# Side-chain changes in a helical minibinder against a Planctomycetota nucleotidyl transferase domain

Target, a polymerase nucleotidyl transferase domain-containing protein from Planctomycetota: MIESKRDYSKEIADICKQHNVKYMGLRGSSYDQENIGTEDPEIYFLVEFFPMEPKEYGRCYFGLEKELENLFGREVILCDLTGITLPELLGPLTKRKTDIYKA

Starting binder, 77 residues: SKEEIKEMIEFLEKAIIHLIRKIIKLYEEIAQLKSSGDDDEETKKKIEELEGEIEFLVGLIVTYLDKIDVLEEAIEQ

Computed backbone of the complex, before any changes:
Amino acid sequence: MIESKRDYSKEIADICKQHNVKYMGLRGSSYDQENIGTEDPEIYFLVEFFPMEPKEYGRCYFGLEKELENLFGREVILCDLTGITLPELLGPLTKRKTDIYKA
Amino acid sequence: SKEEIKEMIEFLEKAIIHLIRKIIKLYEEIAQLKSSGDDDEETKKKIEELEGEIEFLVGLIVTYLDKIDVLEEAIEQ
Repeated sequence: MIESKRDYSKEIADICKQHNVKYMGLRGSSYDQENIGTEDPEIYFLVEFFPMEPKEYGRCYFGLEKELENLFGREVILCDLTGITLPELLGPLTKRKTDIYKA
Repeated sequence: SKEEIKEMIEFLEKAIIHLIRKIIKLYEEIAQLKSSGDDDEETKKKIEELEGEIEFLVGLIVTYLDKIDVLEEAIEQ
């Protein structure tokens, strides 16, 4: 669980700028919040990247993931929304999002 | 390099397996809740939340599979 009273906005913005991020959201789940300490409580981030070459994708993805894990002290799972337009896919993916960074 | 792209593909493939295992655990939890016999509103809401989580995880796996396709095409160039 991310502590609701600490503001991570500056750190998140710096990390996102370093990794070609256009948009980042936090995916909230009442299941994950209720199971902190009883299961592997990963943090799910929704991301959209600016356009980049396929060879750059790994650097941005792994770098972003690692920096977010270092910041929050929890394992991170990234959901890359870049280029996804199908409503049947976007609906479930974005249903419980909170916007936390926009370039 | 092509090696970096292949490394990313392998990562995504392993991540998909991890997500599938999470989905299986969620189905097991739903089954336990249903077998408990509790039919109150709290239990129904818990099951709906778990079903929503499964739907999200399935969507996430689809995005990983799509990304793998894009990366595999980049290698073939």

The target site combined strand residues (R27, Y44, L46 and I77 to D80), an aromatic helical patch (Y57, Y61 and F62), a second helical patch (L89, P92, L93 and K95), and loops carrying D40, E42, I84 and R96. The binder's first helix lay against the aromatic patch and reached E42, while its second crossed the strands. All structures and outcomes described here were computed, and none was tested experimentally.

## Mutant 1

E29F, K46R, F56D and G59I gave a large predicted loss against the starting design, which remained the current lead. The mutant could not be placed reliably on the target. Binder F56 had rested on target R27, Y44 and L93, and a short, charged aspartate probably could not replace that ring. E29F also removed the group that hydrogen-bonded to target Y31.

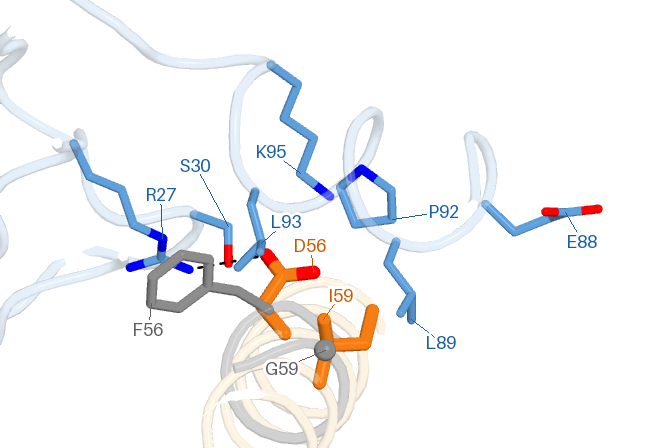
F56D and G59I near target R27, L89 and L93, with old side chains in gray, new ones in orange and target residues in blue. In every panel, a dashed line is a polar contact in that particular model; a bond that most other predictions lack is treated as absent in the text.

## Mutant 2

Combining I5E, L26Y, E29F and G59F produced a large predicted loss. In the second helix, the new F59 lay against target L89, P92 and L93, but binder V62 lost its contact with L89. In the first helix, positions 26 and 29 left target Y31, and position 5 left target K55. Added packing at one spot apparently did not repay these losses.

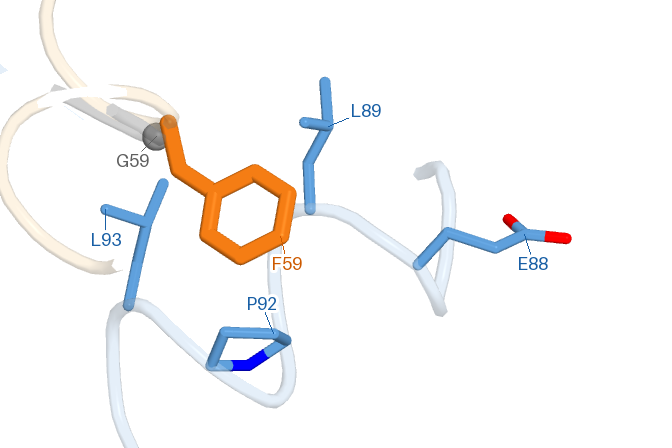
G59F with target L89, P92 and L93.

## Mutant 3

I5N, K25G and L50Y led to a large predicted loss, with no dependable binding mode. Binder I5 had contacted target K55, and binder L50 had contacted target Y31. K25 had no lasting partner, but a glycine there may have weakened the first helix.

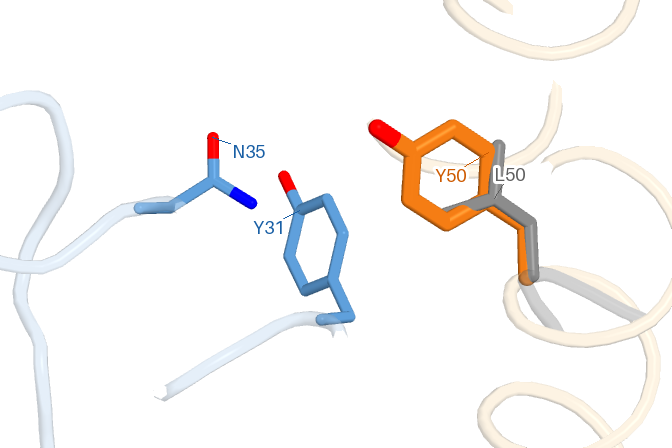
L50Y, overlaid on the earlier pose, with target Y31 and N35.

## Mutant 4

With M8Q, G52A, E53Q and L71M, the predicted loss was large and the binder's position uncertain. Binder M8 had nestled among target Y57, Y61 and F62, a patch likely to suit polar glutamine poorly. E53Q also removed the charge that had paired with target R27.

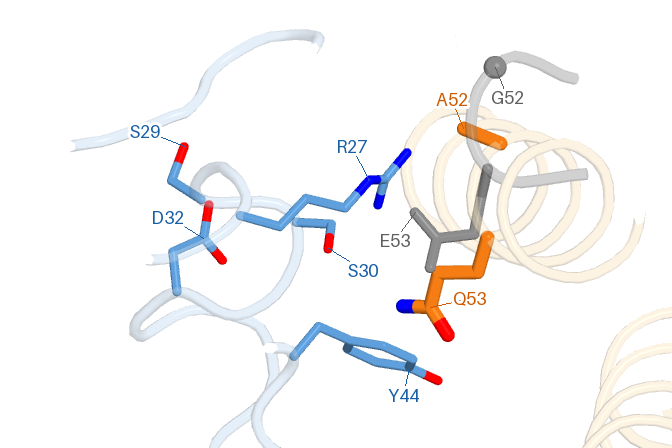
E53Q and G52A with target R27, S30 and Y44.

## Mutant 5

F56Y, G59W, Y64M and L71E, all in the second helix, brought a large predicted loss. No convincing complex emerged. Binder Y64 had hydrogen-bonded to target Y61 and the backbone of target L78, which methionine could not reproduce. Tryptophan may also have been too bulky where glycine had faced target L89 and L93.

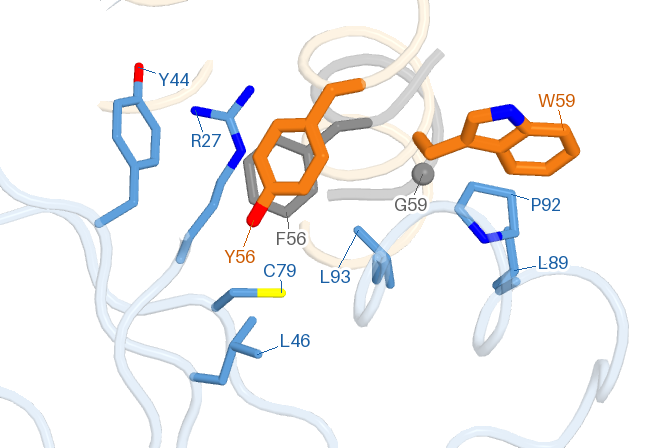
F56Y and G59W with target Y44, L89 and L93.

## Mutant 6

E49L, L57V and L71A resulted in a large predicted loss. Replacing binder E49 removed an acid close to target E34, which should have relieved repulsion, but the leucine only grazed the surface. The shorter V57 no longer reached target Y44, and binder A74 came away from target P54. Lost packing probably outweighed any electrostatic benefit.

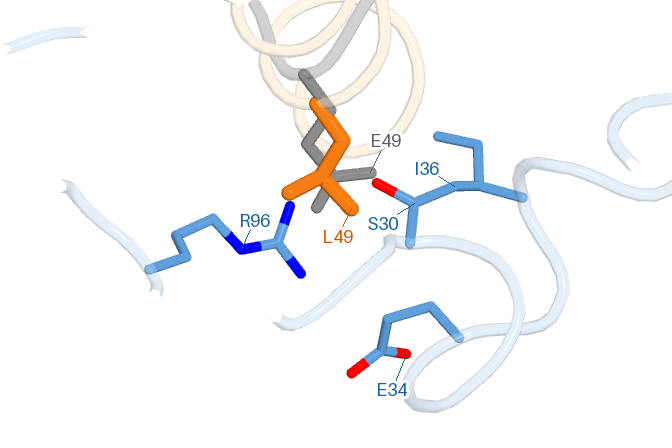
E49L with target S30, E34, I36 and R96.

## Mutant 7

For I5Q, F11Y and F56K, the outcome was a large predicted loss without a settled pose. Binder F11 had lain against target Y61 and F62, and tyrosine preserved its ring. The more drastic change was F56K, which exchanged an aromatic group for a positive charge at a position facing target R27 and may have caused repulsion.

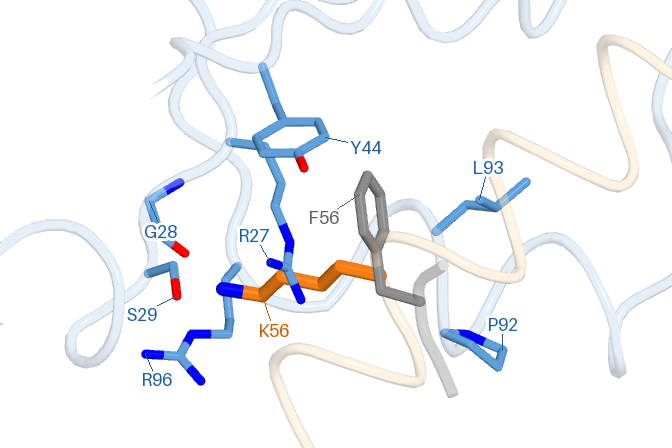
F56K, overlaid on the earlier pose, with target R27, Y44 and L93.

## Mutant 8

T63L, K67V and A74K caused a large predicted loss, and the complex could not be modelled with confidence. Binder K67 had laid its chain along target Y57 and formed a salt bridge with target D80. Valine had neither the reach nor the charge for this. The other changes enlarged residues facing target I84 and P54.

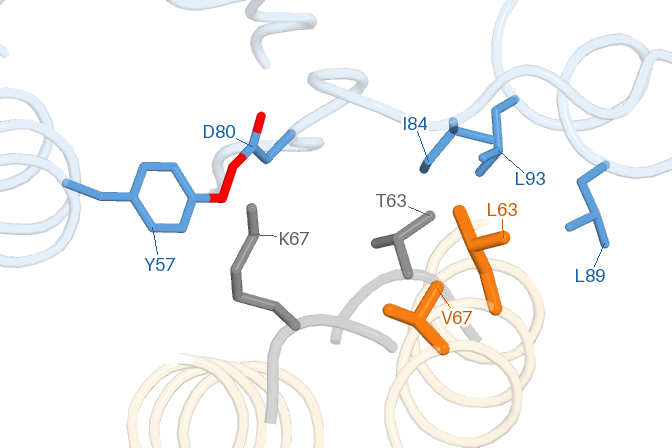
T63L and K67V with target Y57, D80 and I84.

## Mutant 9

E7D, M8L, F11H and E53K yielded a predicted gain, and this mutant became the current lead. In the first helix, L8 preserved the packing on target Y57, Y61 and F62, and D7 came to rest against F62. H11 gave up packing on Y61 but kept F62 and hydrogen-bonded to target E65. In the second helix, the charge reversal at position 53 exchanged a salt bridge to target R27 for one to target D40. The added contacts plausibly helped, although no single change could be credited.

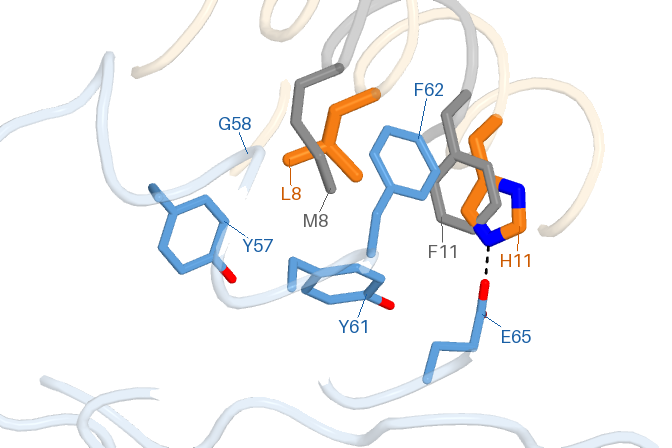
M8L and F11H with target Y57, Y61, F62 and E65.

## Mutant 10

L12I, T63I and K67H showed a large predicted loss against the new lead. Binder I63 added target L93 to its contact with I84, while I12 lost a marginal contact with target Y61. H67 hydrogen-bonded to the backbone of target D80 but gave up both the salt bridge and the packing on target Y57. A shorter, mostly neutral histidine thus seemed a poor substitute for lysine.

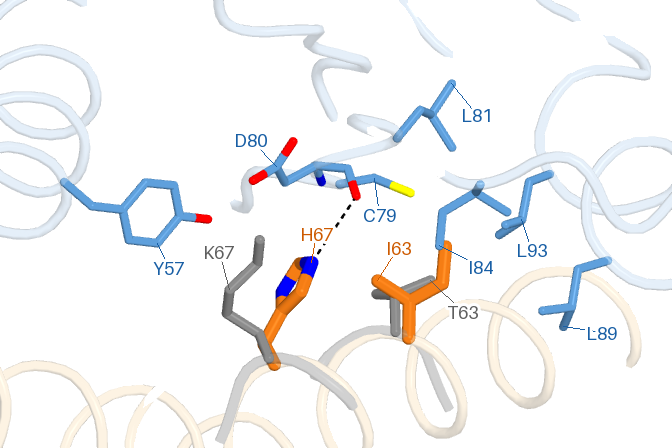
T63I and K67H with target Y57, D80, I84 and L93.

## Mutant 11

L12F, G52D and L71Y delivered a predicted gain and were carried forward into the current lead. Each enlarged a residue that had only brushed the target. Binder F12 now packed against target Y61, and binder Y71 against target P54 and Y57. Binder D52 formed salt bridges with target K95 and R96. Aromatic packing and complementary charge together probably outweighed the lost contacts, which included the hydrogen bond from binder H11 to target E65.

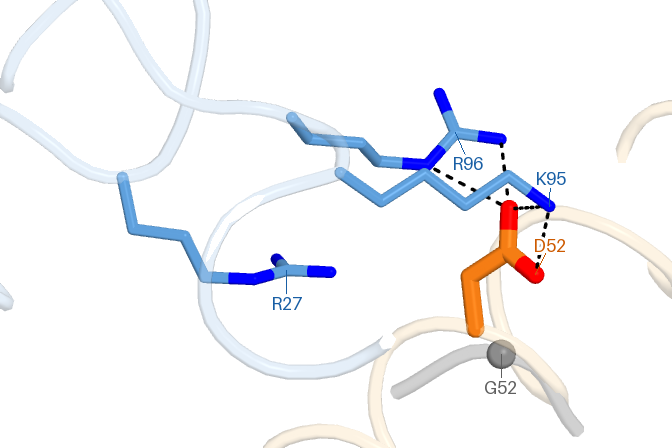
G52D with target R27, K95 and R96.

## Mutant 12

F12L, K53W and T63H gave a predicted loss. Binder W53 kept contact with target R27 and Y44 and added I36, but could not form the salt bridge to target D40. L12 largely withdrew from target Y61. Although binder H63 gained a hydrogen bond to the backbone of target D80 and packing on L89 and L93, these additions apparently did not compensate.

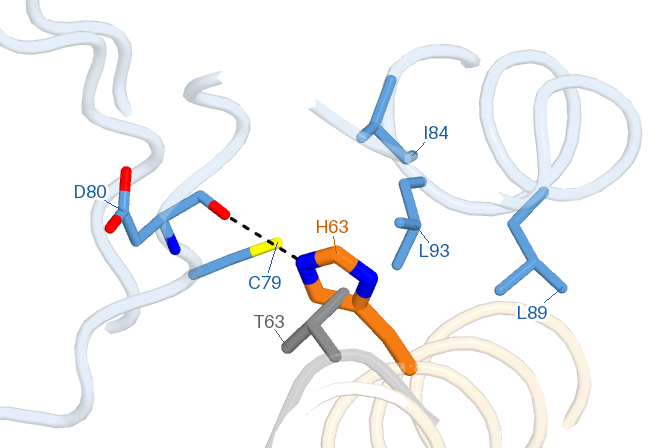
T63H with target D80, I84, L89 and L93.

## Mutant 13

H11R, V62A and K67E incurred a large predicted loss. Binder E67 placed a negative charge beside target D80, turning an attraction into a likely repulsion. Binder R11 kept target F62 but lost Y61, and the small A62 scarcely reached target L89.

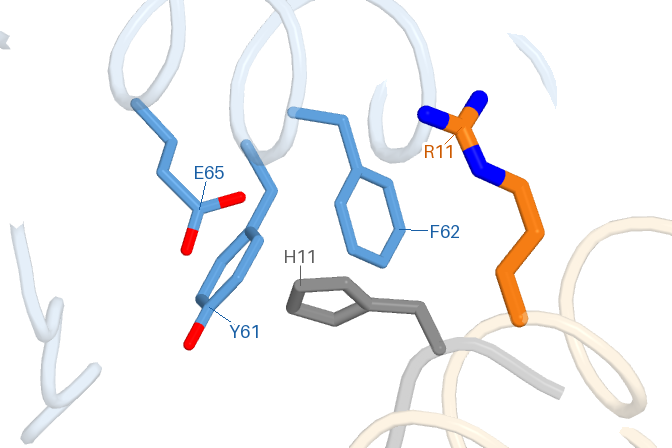
H11R with target Y61, F62 and E65.

## Mutant 14

D7L, F12L, E49D and F56M amounted to a predicted loss. Binder D49 gained a hydrogen bond to target S30 and a salt bridge to target R96, while L12 again loosened from target Y61. Binder M56 retained target R27 and Y44 and reached P92, but lost L46, C79 and L93, which the ring had covered in the lead. Methionine therefore appeared to fill this hydrophobic surface only partly.

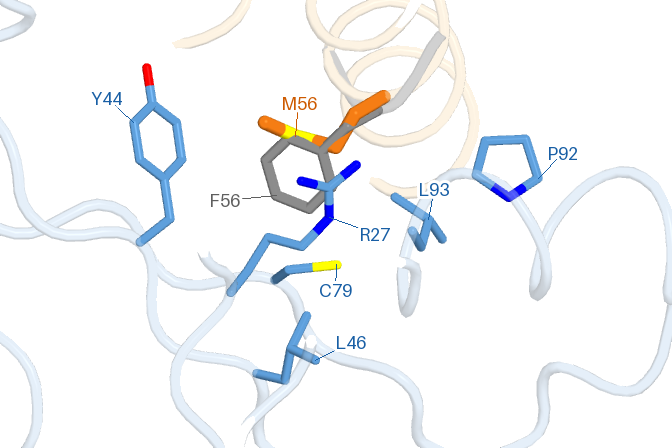
F56M with target R27, Y44, L46, C79, P92 and L93.

## Mutant 15

F12P, L19F, F56E and L57Y produced a large predicted loss, leaving the binder with no reliable placement. Proline removed the ring facing target Y61 and probably distorted the first helix. Glutamate at binder position 56 could in principle have paired with target R27, but was ill suited to the neighbouring L46, C79 and L93.

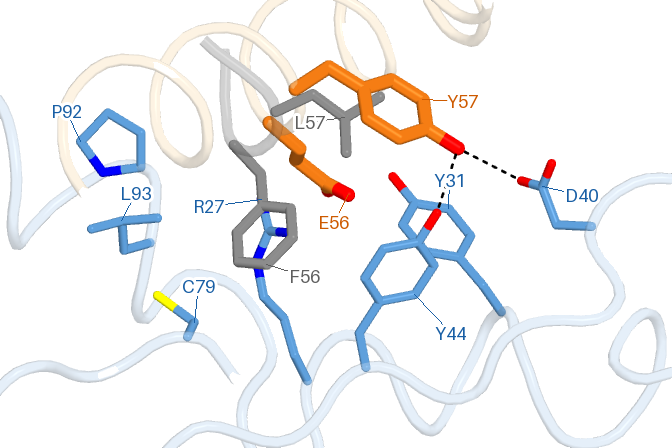
F56E and L57Y with target R27, Y44, C79 and L93.

## Mutant 16

H11W, F56Q, L60F and V62Q led to a large predicted loss. The pose shifted, and binder Q56 hydrogen-bonded to target R27 while abandoning the hydrophobic surface. Binder F60 spread across target Y44, L46, I77, C79 and L93, and binder W11 and Q62 kept their predecessors' partners. A ring at position 60 did not appear to make up for the one removed from position 56.

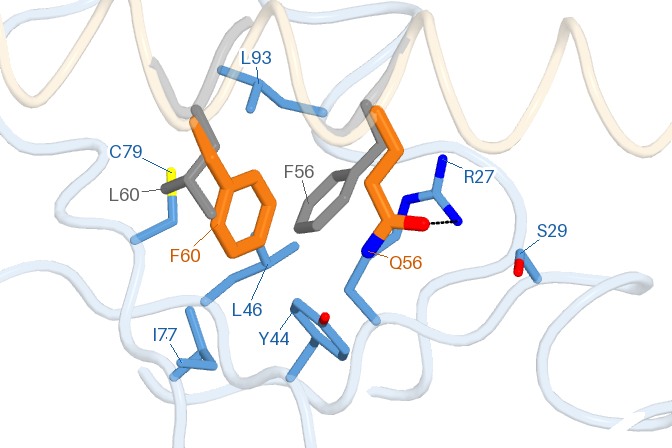
F56Q and L60F with target R27, Y44, L46, C79 and L93.

## Mutant 17

D7T, E29D and E48Y left the prediction essentially unchanged, and the current lead was retained. Binder T7 settled against target F62, and binder Y48 hydrogen-bonded to target K95. However, D29 lost the hydrogen bond that E29 had made to target T38 in the lead, and sat near the like-charged target E39. These effects may have cancelled, or may each have mattered little.

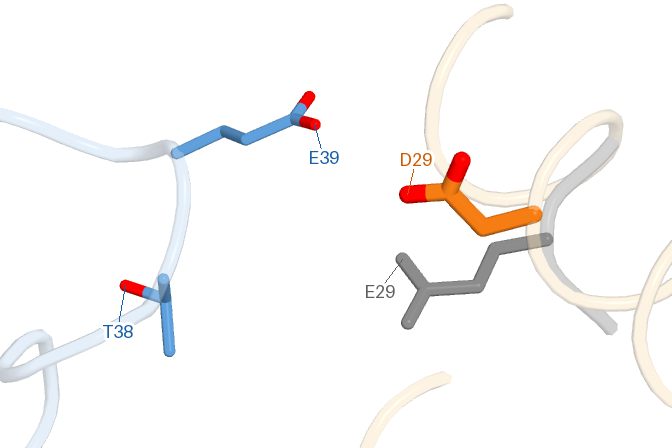
E29D with target T38 and E39.

## Mutant 18

K53Q, F56Q, V62I and K67L ended in a large predicted loss, with no well-defined complex. The changes removed the charges that paired with target D40 and D80, together with the central ring on target Y44. Any of these could have contributed.

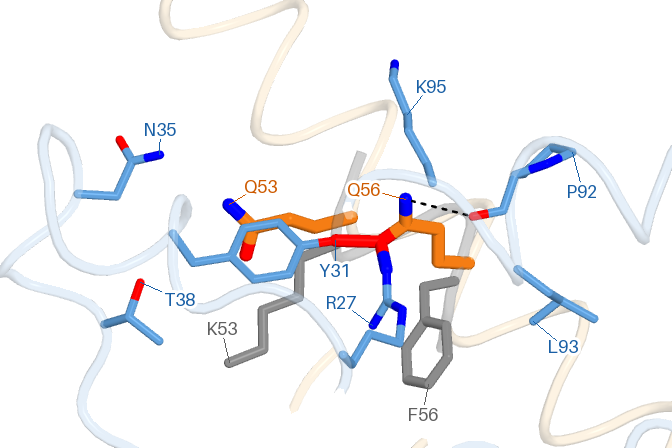
F56Q and K53Q with target R27, Y31, P92 and L93.

## The final design and what the predictions favor

Mutant 11 was the best design overall, with a confidently predicted interface. It differed from the start by E7D, M8L, F11H, L12F, G52D, E53K and L71Y.

Final sequence: SKEEIKDLIEHFEKAIIHLIRKIIKLYEEIAQLKSSGDDDEETKKKIEELEDKIEFLVGLIVTYLDKIDVYEEAIEQ

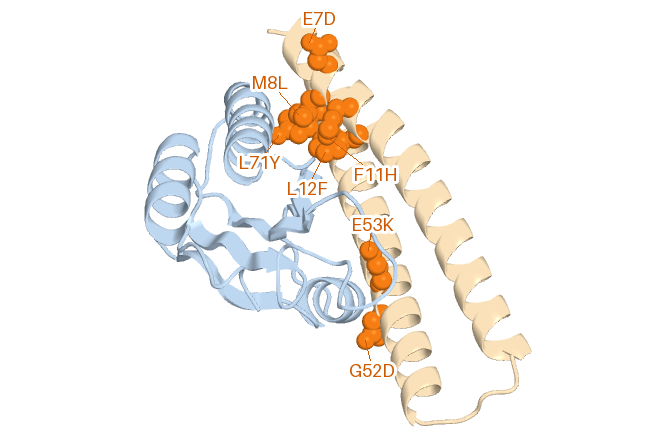
The whole final complex, with the target in pale blue, the binder in pale orange and the side chains that differ from the start as orange spheres.

Because changes were always combined, the preferences at single positions remained inferences. The predictions favored phenylalanine at binder position 56, covering target R27, Y44, L46, C79 and L93. Every mutant that replaced it lost ground, with the mildest loss in the one carrying methionine. Around it, binder L57, L60, V62 and T63 supplied packing on target Y44, C79, L89 and I84 respectively, and binder Y64 hydrogen-bonded to the target L78 backbone. Target P54, Y57, Y61 and F62 were best served by leucine at binder position 8 and rings at positions 11, 12 and 71.

Around this core, the predictions favored matched charges: binder K67 with target D80, binder K53 with target D40, binder K22 with target D40 and E42, and binder D52 with target K95 and R96. They argued against polar or charged residues at binder position 56, replacement of K67, bulky residues in place of G59, and smaller side chains at positions 12 and 57. New contacts elsewhere did not rescue mutants that gave up the central ring or these salt bridges.